The surface covered by the starting nanobody was a patch of strands and adjoining loops on a DUF4873 domain-containing protein from an Acidimicrobiia bacterium. Every structure and outcome here reflects a computed picture of the interface, with nothing measured at the bench.

Target sequence: MSYQGYVRVIGEGGNILDVVEASLGAIDHPGHRWGGTMIVWSGGALDGKTMMVDLEVPGSFRAPALILPGPVSGKQRQVSVLGSGDSPFGS

Starting binder, numbered sequentially rather than by an antibody scheme: QVQLVESGGGLVQAGDSLTLSCAASGRTSGVGTMGWFRQHPGKEREFVASITTSGGETYYADSVKGRFTISRDDVKNMVYLQMNSLKPEDTAVYYCAAWQPLSPDNPGNLKFYWGQGTQVTVSS

Co-folded model of the target and the binder:
Amino acid sequence: MSYQGYVRVIGEGGNILDVVEASLGAIDHPGHRWGGTMIVWSGGALDGKTMMVDLEVPGSFRAPALILPGPVSGKQRQVSVLGSGDSPFGS
Amino acid sequence: QVQLVESGGGLVQAGDSLTLSCAASGRTSGVGTMGWFRQHPGKEREFVASITTSGGETYYADSVKGRFTISRDDVKNMVYLQMNSLKPEDTAVYYCAAWQPLSPDNPGNLKFYWGQGTQVTVSS
């Protein structure tokens, strides 16, 4: 199962940090069964951040994930998502 | 397609420094990020540090900030982790990793490449 579309990125206090385009699916990582990529704006709330967040896929539960900054291209940054627990899509 | 080989682990005392090395070979041109994860006994692998292949930007887990430094040598295809002020809680198997989206058309499928791991043991 996979998801491609916008997600809400939720911080520790329950605040929406950003709404970003994400591509999520199964990943081959020994500790994370789902994850993928988000695209964020340079200078935005998530740019250059290594942190735990909750991701909210529309119509689903908030799922914890570690986000890791990736390469910049133009005004956007690719961000890796390492999800925890059940996937919030296709379940 | 990408092979990673770690070296430099060992037994040291608290307060010591140690440098881990990771040699990358194969088709590395598509790799967006390289870094280190570590696995404590009975735990899952946790993120330690990363460096982007474009721009050389570095990122660290909070538990290692200020003590560890990641760096890259593009000519040699090497990634290094300088570990200073080591503590017993840094004891773990350290894995070099490289990752990228599987393809531009499948960015939700991250592909990870892993080394075999190198043990770091910090005695008090």
């Amino acid at each position: 199962m996979s998801y491609q579309g916008y997600v809400r990125v939720i911080g520790e206090g329950g605040n929406i940090l950003d709404v970003v385009e994400a591509s999520l699916g199964a990943i081959d990582h020994p500790g994370h069964r789902w994850g993928g990529t988000m695209i964020v704006w340079s200078g935005g709330a998530l740019d250059g951040k290594t942190m735990m967040v909750d991701l909210e896929v529309p119509g689903s539960f908030r799922a914890p994930a570690l986000i890791l900054p990736g390469p910049v291209s133009g005004k956007q940054r690719q961000v890796s998502v390492l999800g925890s627990g059940d996937s919030p899509f296709g379940s | 397609q990408v092979q990673l080989v770690e070296s430099g682990g060992g037994l040291v005392q608290a307060g010591d420094s140690l440098t881990l090395s990771c040699a990358a070979s194969g088709r590395t041109s598509g790799v967006g990020t390289m870094g280190w994860f570590r696995q404590h006994p009975g735990k899952e692998r946790e993120f330690v540090a990363s460096i982007t292949t474009s721009g050389g930007e570095t990122y660290y887990a909070d538990s290692v900030k200020g003590r560890f430094t990641i760096s890259r040598d593009d000519v040699k295809n090497m990634v290094y982790l300088q570990m200073n002020s080591l503590k017993p809680e840094d004891t773990a198997v350290y894995y070099c990793a490289a990752w990228q989206p599987l393809s531009p058309d499948n960015p939700g499928n991250l592909k990870f490449y892993w080394g075999q791991g190198t043990q770091v043991t910090v005695s008090s």

The binder's CDR2 lay against target Gly48, Pro69, Gly70 and Arg77, while CDR3 reached from target Ser23–His29 across to Gln78–Leu82. Framework side chains met target His29, Pro30, Thr50, Leu68 and Leu82. All changes were in the binder, and each variant was compared with the parent sequence, the best design up to that point.

E57D+L110V was predicted to be severely damaging. In the parent, CDR2 Glu57 formed a salt bridge with target Arg77, and CDR3 Leu110 rested against target Ile27 and Gly36. The variant could not be placed reliably. Both changes kept the chemistry but shortened the side chain, so lost reach at either site may have been responsible.

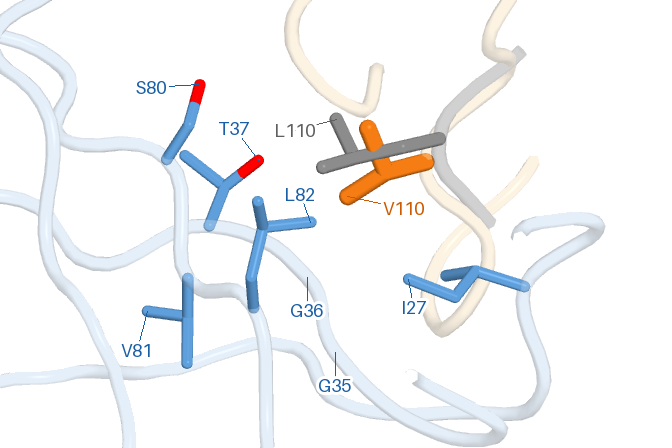
L110V near target Ile27, Gly36 and Leu82, with the old side chain gray, the new one orange and target residues blue. These views use one predicted model apiece and draw its polar contacts as dashes; the description keeps to bonds found in a majority of the models.

L110D+F112R was a far poorer predicted binder. Besides replacing Leu110, it removed CDR3 Phe112 from target His29 and Leu82, and no dependable binding mode emerged. Charges are costly to bury against nonpolar surface, a plausible explanation, though the two changes were not separated.

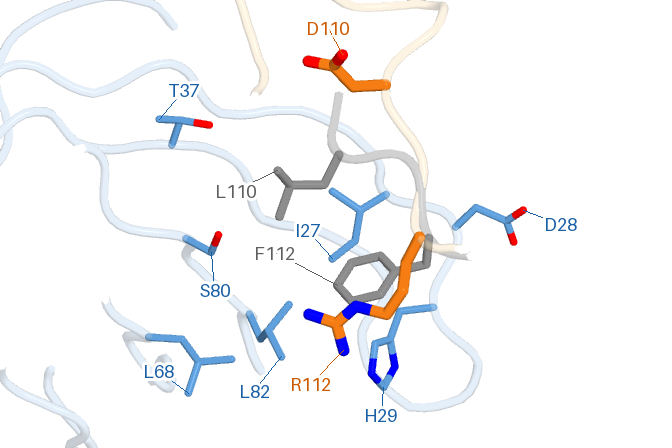
L110D+F112R laid onto the parent's pose, by target Ile27, His29 and Leu82.

N109F was predicted to be tolerated, with no clear gain. Asn109 in CDR3 had only grazed target Gly25 and Ala26, whereas the phenyl ring lay against Ser2 and Gly25. However, binder Pro107 left target Ser23, and binder Gly108 lost its backbone hydrogen bond with target Gly25, perhaps cancelling the benefit. The parent was retained.

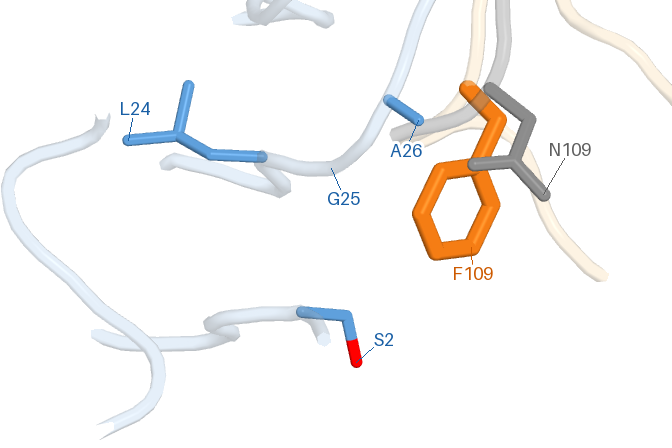
N109F beside target Ser2, Gly25 and Ala26.

G32E+L110Y gave a much poorer predicted binder. CDR1 Gly32 had made only glancing contact with target Pro71, and the variant's position on the target was uncertain. Tyrosine may have been too bulky for Leu110's place against target Ile27 and Gly36, but the new glutamate could also have contributed.

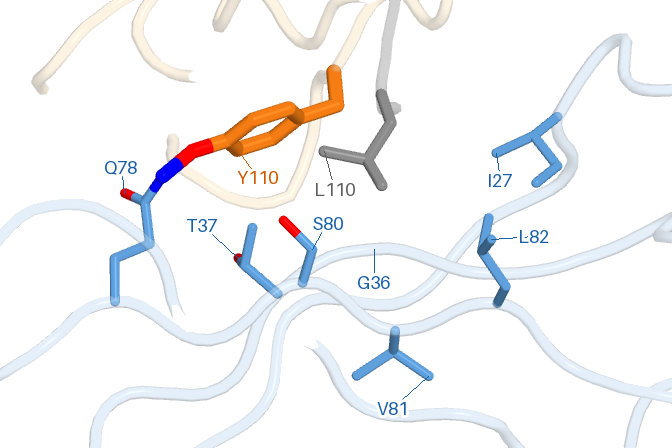
L110Y among target Ile27, Gly36, Ser80 and Leu82.

W99L, on its own, was predicted to be highly damaging. CDR3 Trp99 had hydrogen-bonded to target Ser80, and with leucine there was no convincing complex. Leucine has neither the indole NH nor the broad ring, so the bond, the shape or both probably mattered.

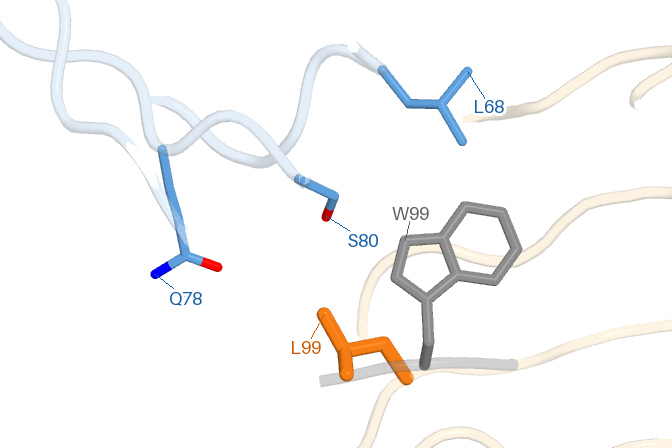
W99L laid onto the parent's pose, near target Leu68, Gln78 and Ser80.

Y59F+N109F was a better predicted binder and became the parent sequence. In CDR2, Phe59 kept the tyrosine's contacts with target Gly48 and Pro69 but gave up its hydrogen bond to Arg77. Phe109 met target Ser2 and Gly25, with the same losses at binder Pro107 and Gly108 as before. Since N109F alone had been neutral, the gain presumably came from Y59F or from the pairing. The contacts did not explain why dropping a hydroxyl would help.

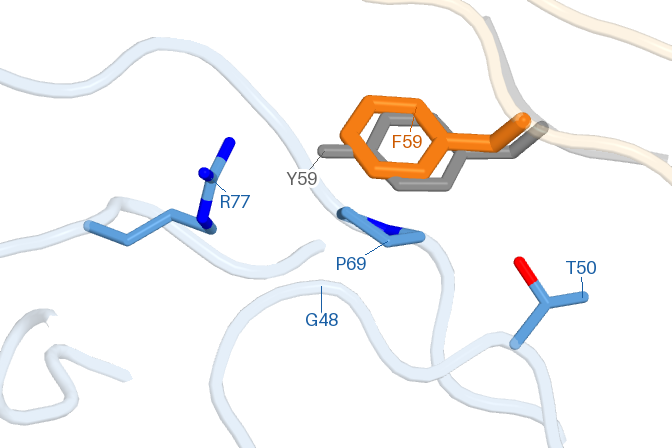
Y59F with target Gly48, Thr50, Pro69 and Arg77.

T33W was predicted to be advantageous and was carried forward. Thr33 in CDR1 had merely skimmed target Pro69–Pro71. Tryptophan spread over those residues and Gln78–Ser80, hydrogen-bonding to Ser80 and to the backbone of Leu68 and Pro69. A large ring with a donor apparently filled space that threonine had left open. In CDR3, Gly108 and Leu110 gained backbone hydrogen bonds with target Gly25 and Asp28, respectively, while Pro101 left target Gln78.

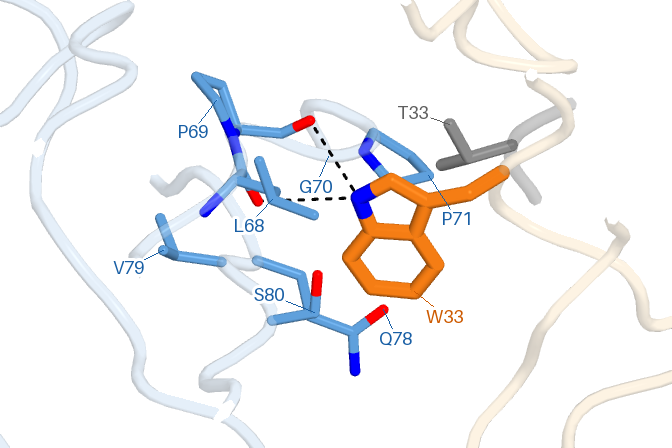
T33W against target Leu68–Pro71 and Gln78–Ser80.

G108L produced a better predicted binder, which took over as the parent sequence. The glycine's backbone bond with target Gly25 gave way to leucine contacts along Ala26, Ile27 and Asp28. Binder Phe109 gained target Ser23 and Leu24 while losing its packing against Ala26. At target Thr37, a contact from binder Pro101 replaced the backbone hydrogen bond from Pro107. The added nonpolar coverage of the target loop probably outweighed the lost bonds.

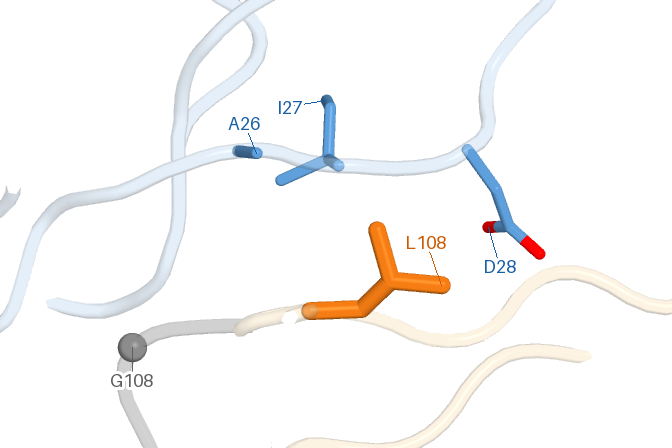
G108L by target Ala26, Ile27 and Asp28, with the old binder laid onto the new pose.

L108Y was a poorer predicted binder, so leucine stayed. Tyrosine abandoned target Ala26–Asp28 for Ser2, Ser23 and Leu24, and restored the backbone bond with Gly25. Binder Phe109 shifted from target Ser2 and Ser23 to Ala26, and binder Pro101 lost target Thr37, although Trp33 regained a hydrogen bond to target Ser80. The larger ring seemed ill-suited to leucine's site and competed for its neighbor's instead.

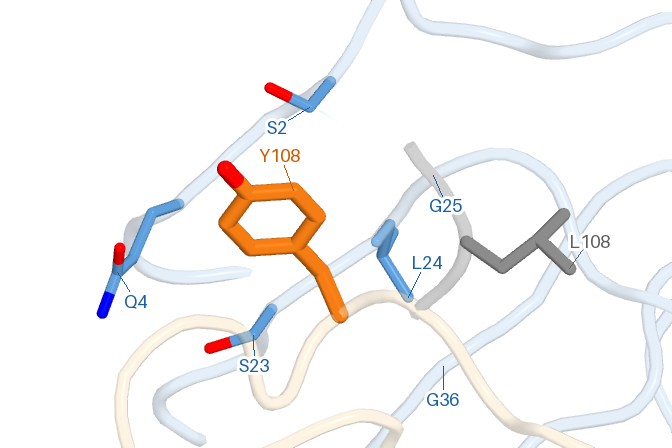
L108Y near target Ser2, Ser23, Leu24 and Gly25, with the old binder laid onto the new pose.

For F112G, the predicted damage was severe. Phe112 had covered target His29 and Leu82 and made a backbone hydrogen bond to Asp28; the glycine variant had no trustworthy placement. Glycine could in principle keep that bond, so the likelier causes were the missing ring and a looser CDR3.

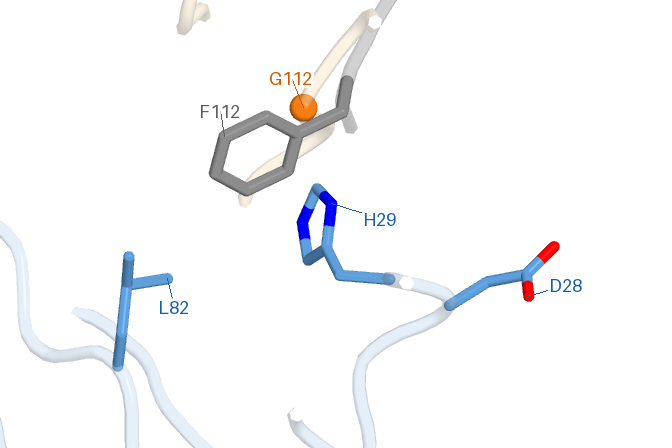
F112G next to target Asp28, His29 and Leu82.

F109N+F112W was also a far poorer predicted binder. Phe109 had contacted target Ser2 and Ser23–Gly25, with a backbone bond to Ala26, but asparagine held no stable contact. Trp112 kept target Leu82 while trading Asp28 and His29 for Ile27 and Ser80. The whole binder shifted: Trp33 lost its backbone bonds to target Leu68 and Pro69, despite new contacts with Leu68 and Ser80. The bigger ring may have forced this move, though the reversion at 109 could share the blame.

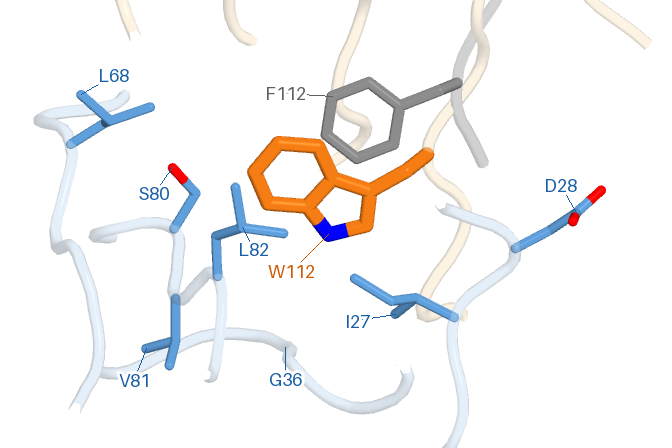
F112W near target Ile27, Asp28, Ser80 and Leu82.

P104L+L108V was predicted to be tolerated, without displacing the parent sequence. In CDR3, Leu104 settled against target Gln4, which proline had scarcely reached. Val108 let go of target Ala26 but kept Ile27 and Asp28. A compact aliphatic residue thus appeared sufficient at 108, unless Leu104 masked a small loss.

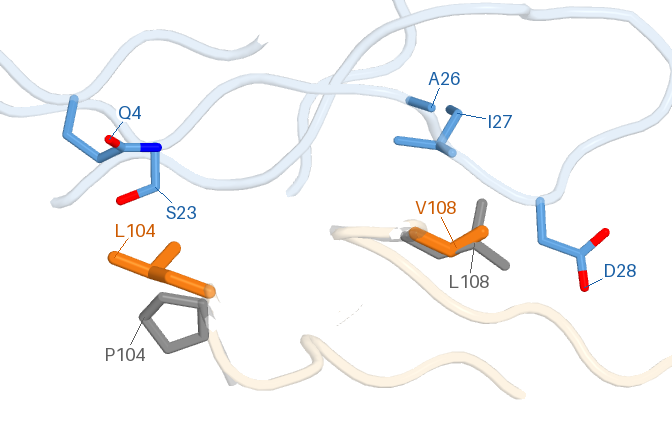
P104L+L108V with target Gln4, Ala26, Ile27 and Asp28.

G32R was neither a better nor a poorer predicted binder and was not kept. Arginine leaned on target Pro71, which glycine had just brushed. Meanwhile, binder Trp33 lost its backbone bond to target Leu68, Trp99 lost contact with that leucine, and Pro101 left target Thr37. Gains and losses may have balanced.

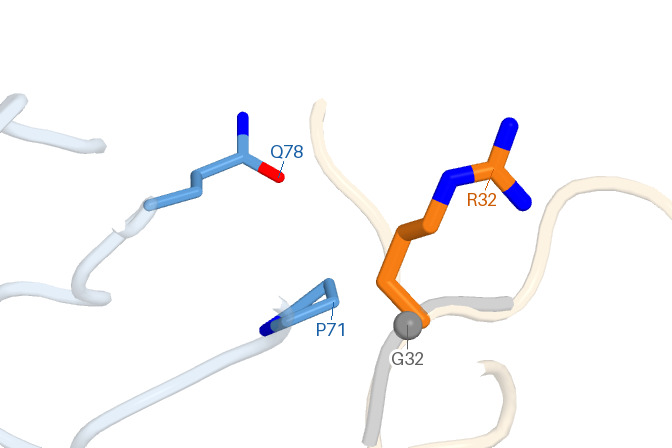
G32R beside target Pro71 and Gln78.

The prediction for F109R was essentially neutral, and phenylalanine remained. Arginine lost target Ser2 but preserved the contacts with Ser23–Gly25 and the backbone bond with Ala26, while binder Pro101 moved from target Thr37 to Gln78. Its long aliphatic stem could apparently stand in for the ring.

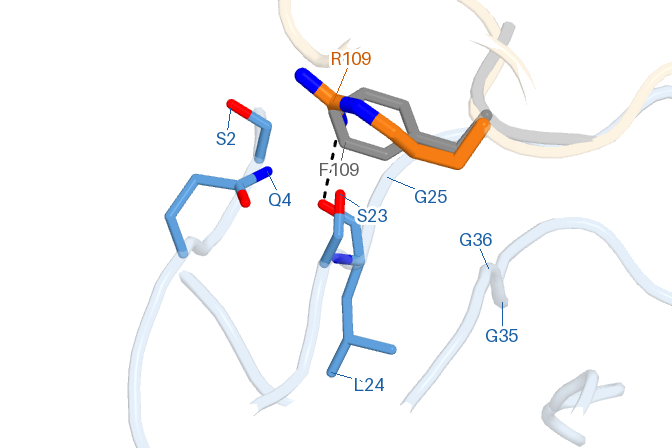
F109R along target Ser2 and Ser23–Gly25.

P104S was predicted to be tolerated but offered no reason to replace the parent. Serine, like proline, hardly met target Gln4. Together with the leucine variant, this suggested a peripheral position that contributed little.

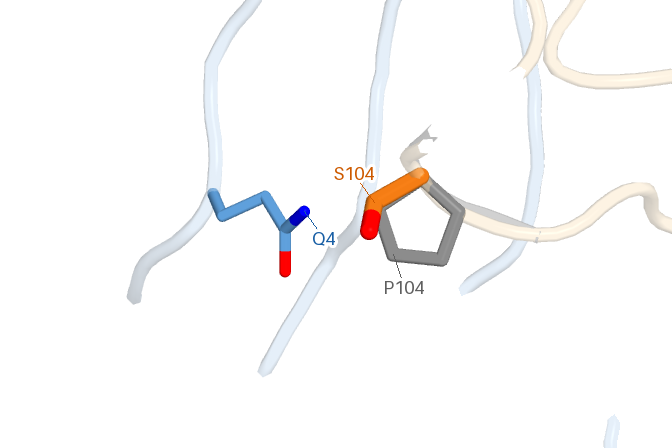
P104S near target Gln4.

G32K left predicted binding about where it was and was not adopted. Like arginine, lysine added contact with target Pro71, while binder Trp33 lost its bond to the target Leu68 backbone and Pro101 lost target Thr37. A long basic side chain seemed to fit here without net benefit.

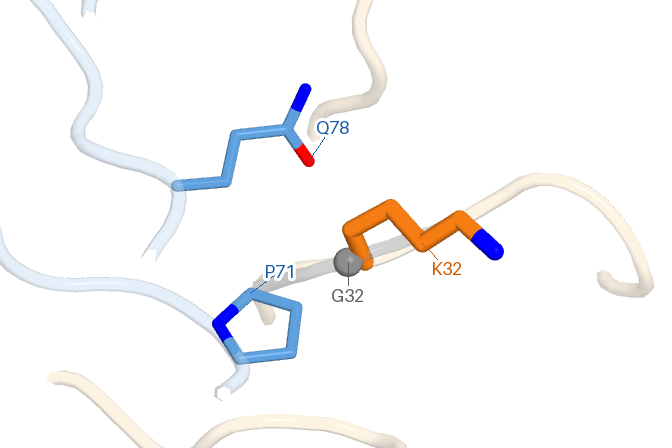
G32K beside target Pro71 and Gln78.

The best design overall carried T33W+Y59F+G108L+N109F. It was a far better predicted binder than the starting nanobody, and its interface was modelled with confidence.

Final sequence: QVQLVESGGGLVQAGDSLTLSCAASGRTSGVGWMGWFRQHPGKEREFVASITTSGGETFYADSVKGRFTISRDDVKNMVYLQMNSLKPEDTAVYYCAAWQPLSPDNPLFLKFYWGQGTQVTVSS

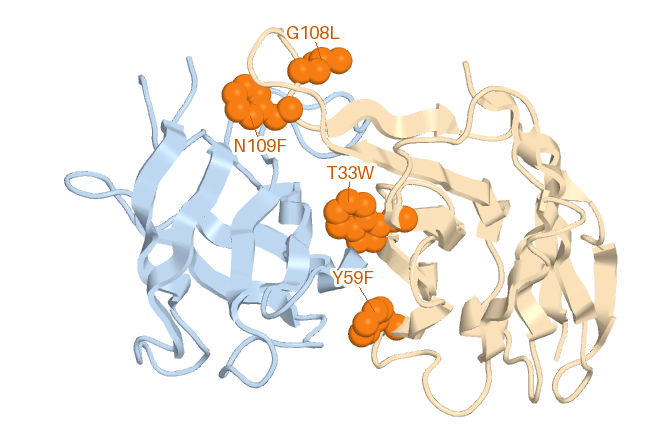
The whole final complex, with the target pale blue, the binder pale orange and side chains that differ from the start as orange spheres.

Against this target, the predictions favored large rings at three binder positions: Trp33 across target Pro69–Pro71 and Gln78–Ser80, Trp99 against target Leu68 and bonded to Ser80, and Phe112 over target His29 and Leu82. They also favored a modest aliphatic side chain at 108, lying along target Ile27 and Asp28, and Phe59 against target Gly48 and Pro69, at least alongside Phe109. Leu110 and the Glu57 salt bridge to target Arg77 looked worth keeping, although each was only changed together with another residue. Binder Lys111, paired with target Asp28, and the framework contacts from Phe37, Arg45, Phe47 and Trp114 went untested.

There was latitude for basic residues at binder position 32, for leucine or serine at 104 and for arginine at 109. The predictions argued against removing the rings at 99 or 112 and against tyrosine at 108. On the weaker evidence of paired changes, they also discouraged shortening, enlarging or charging Leu110, and putting arginine or tryptophan at 112.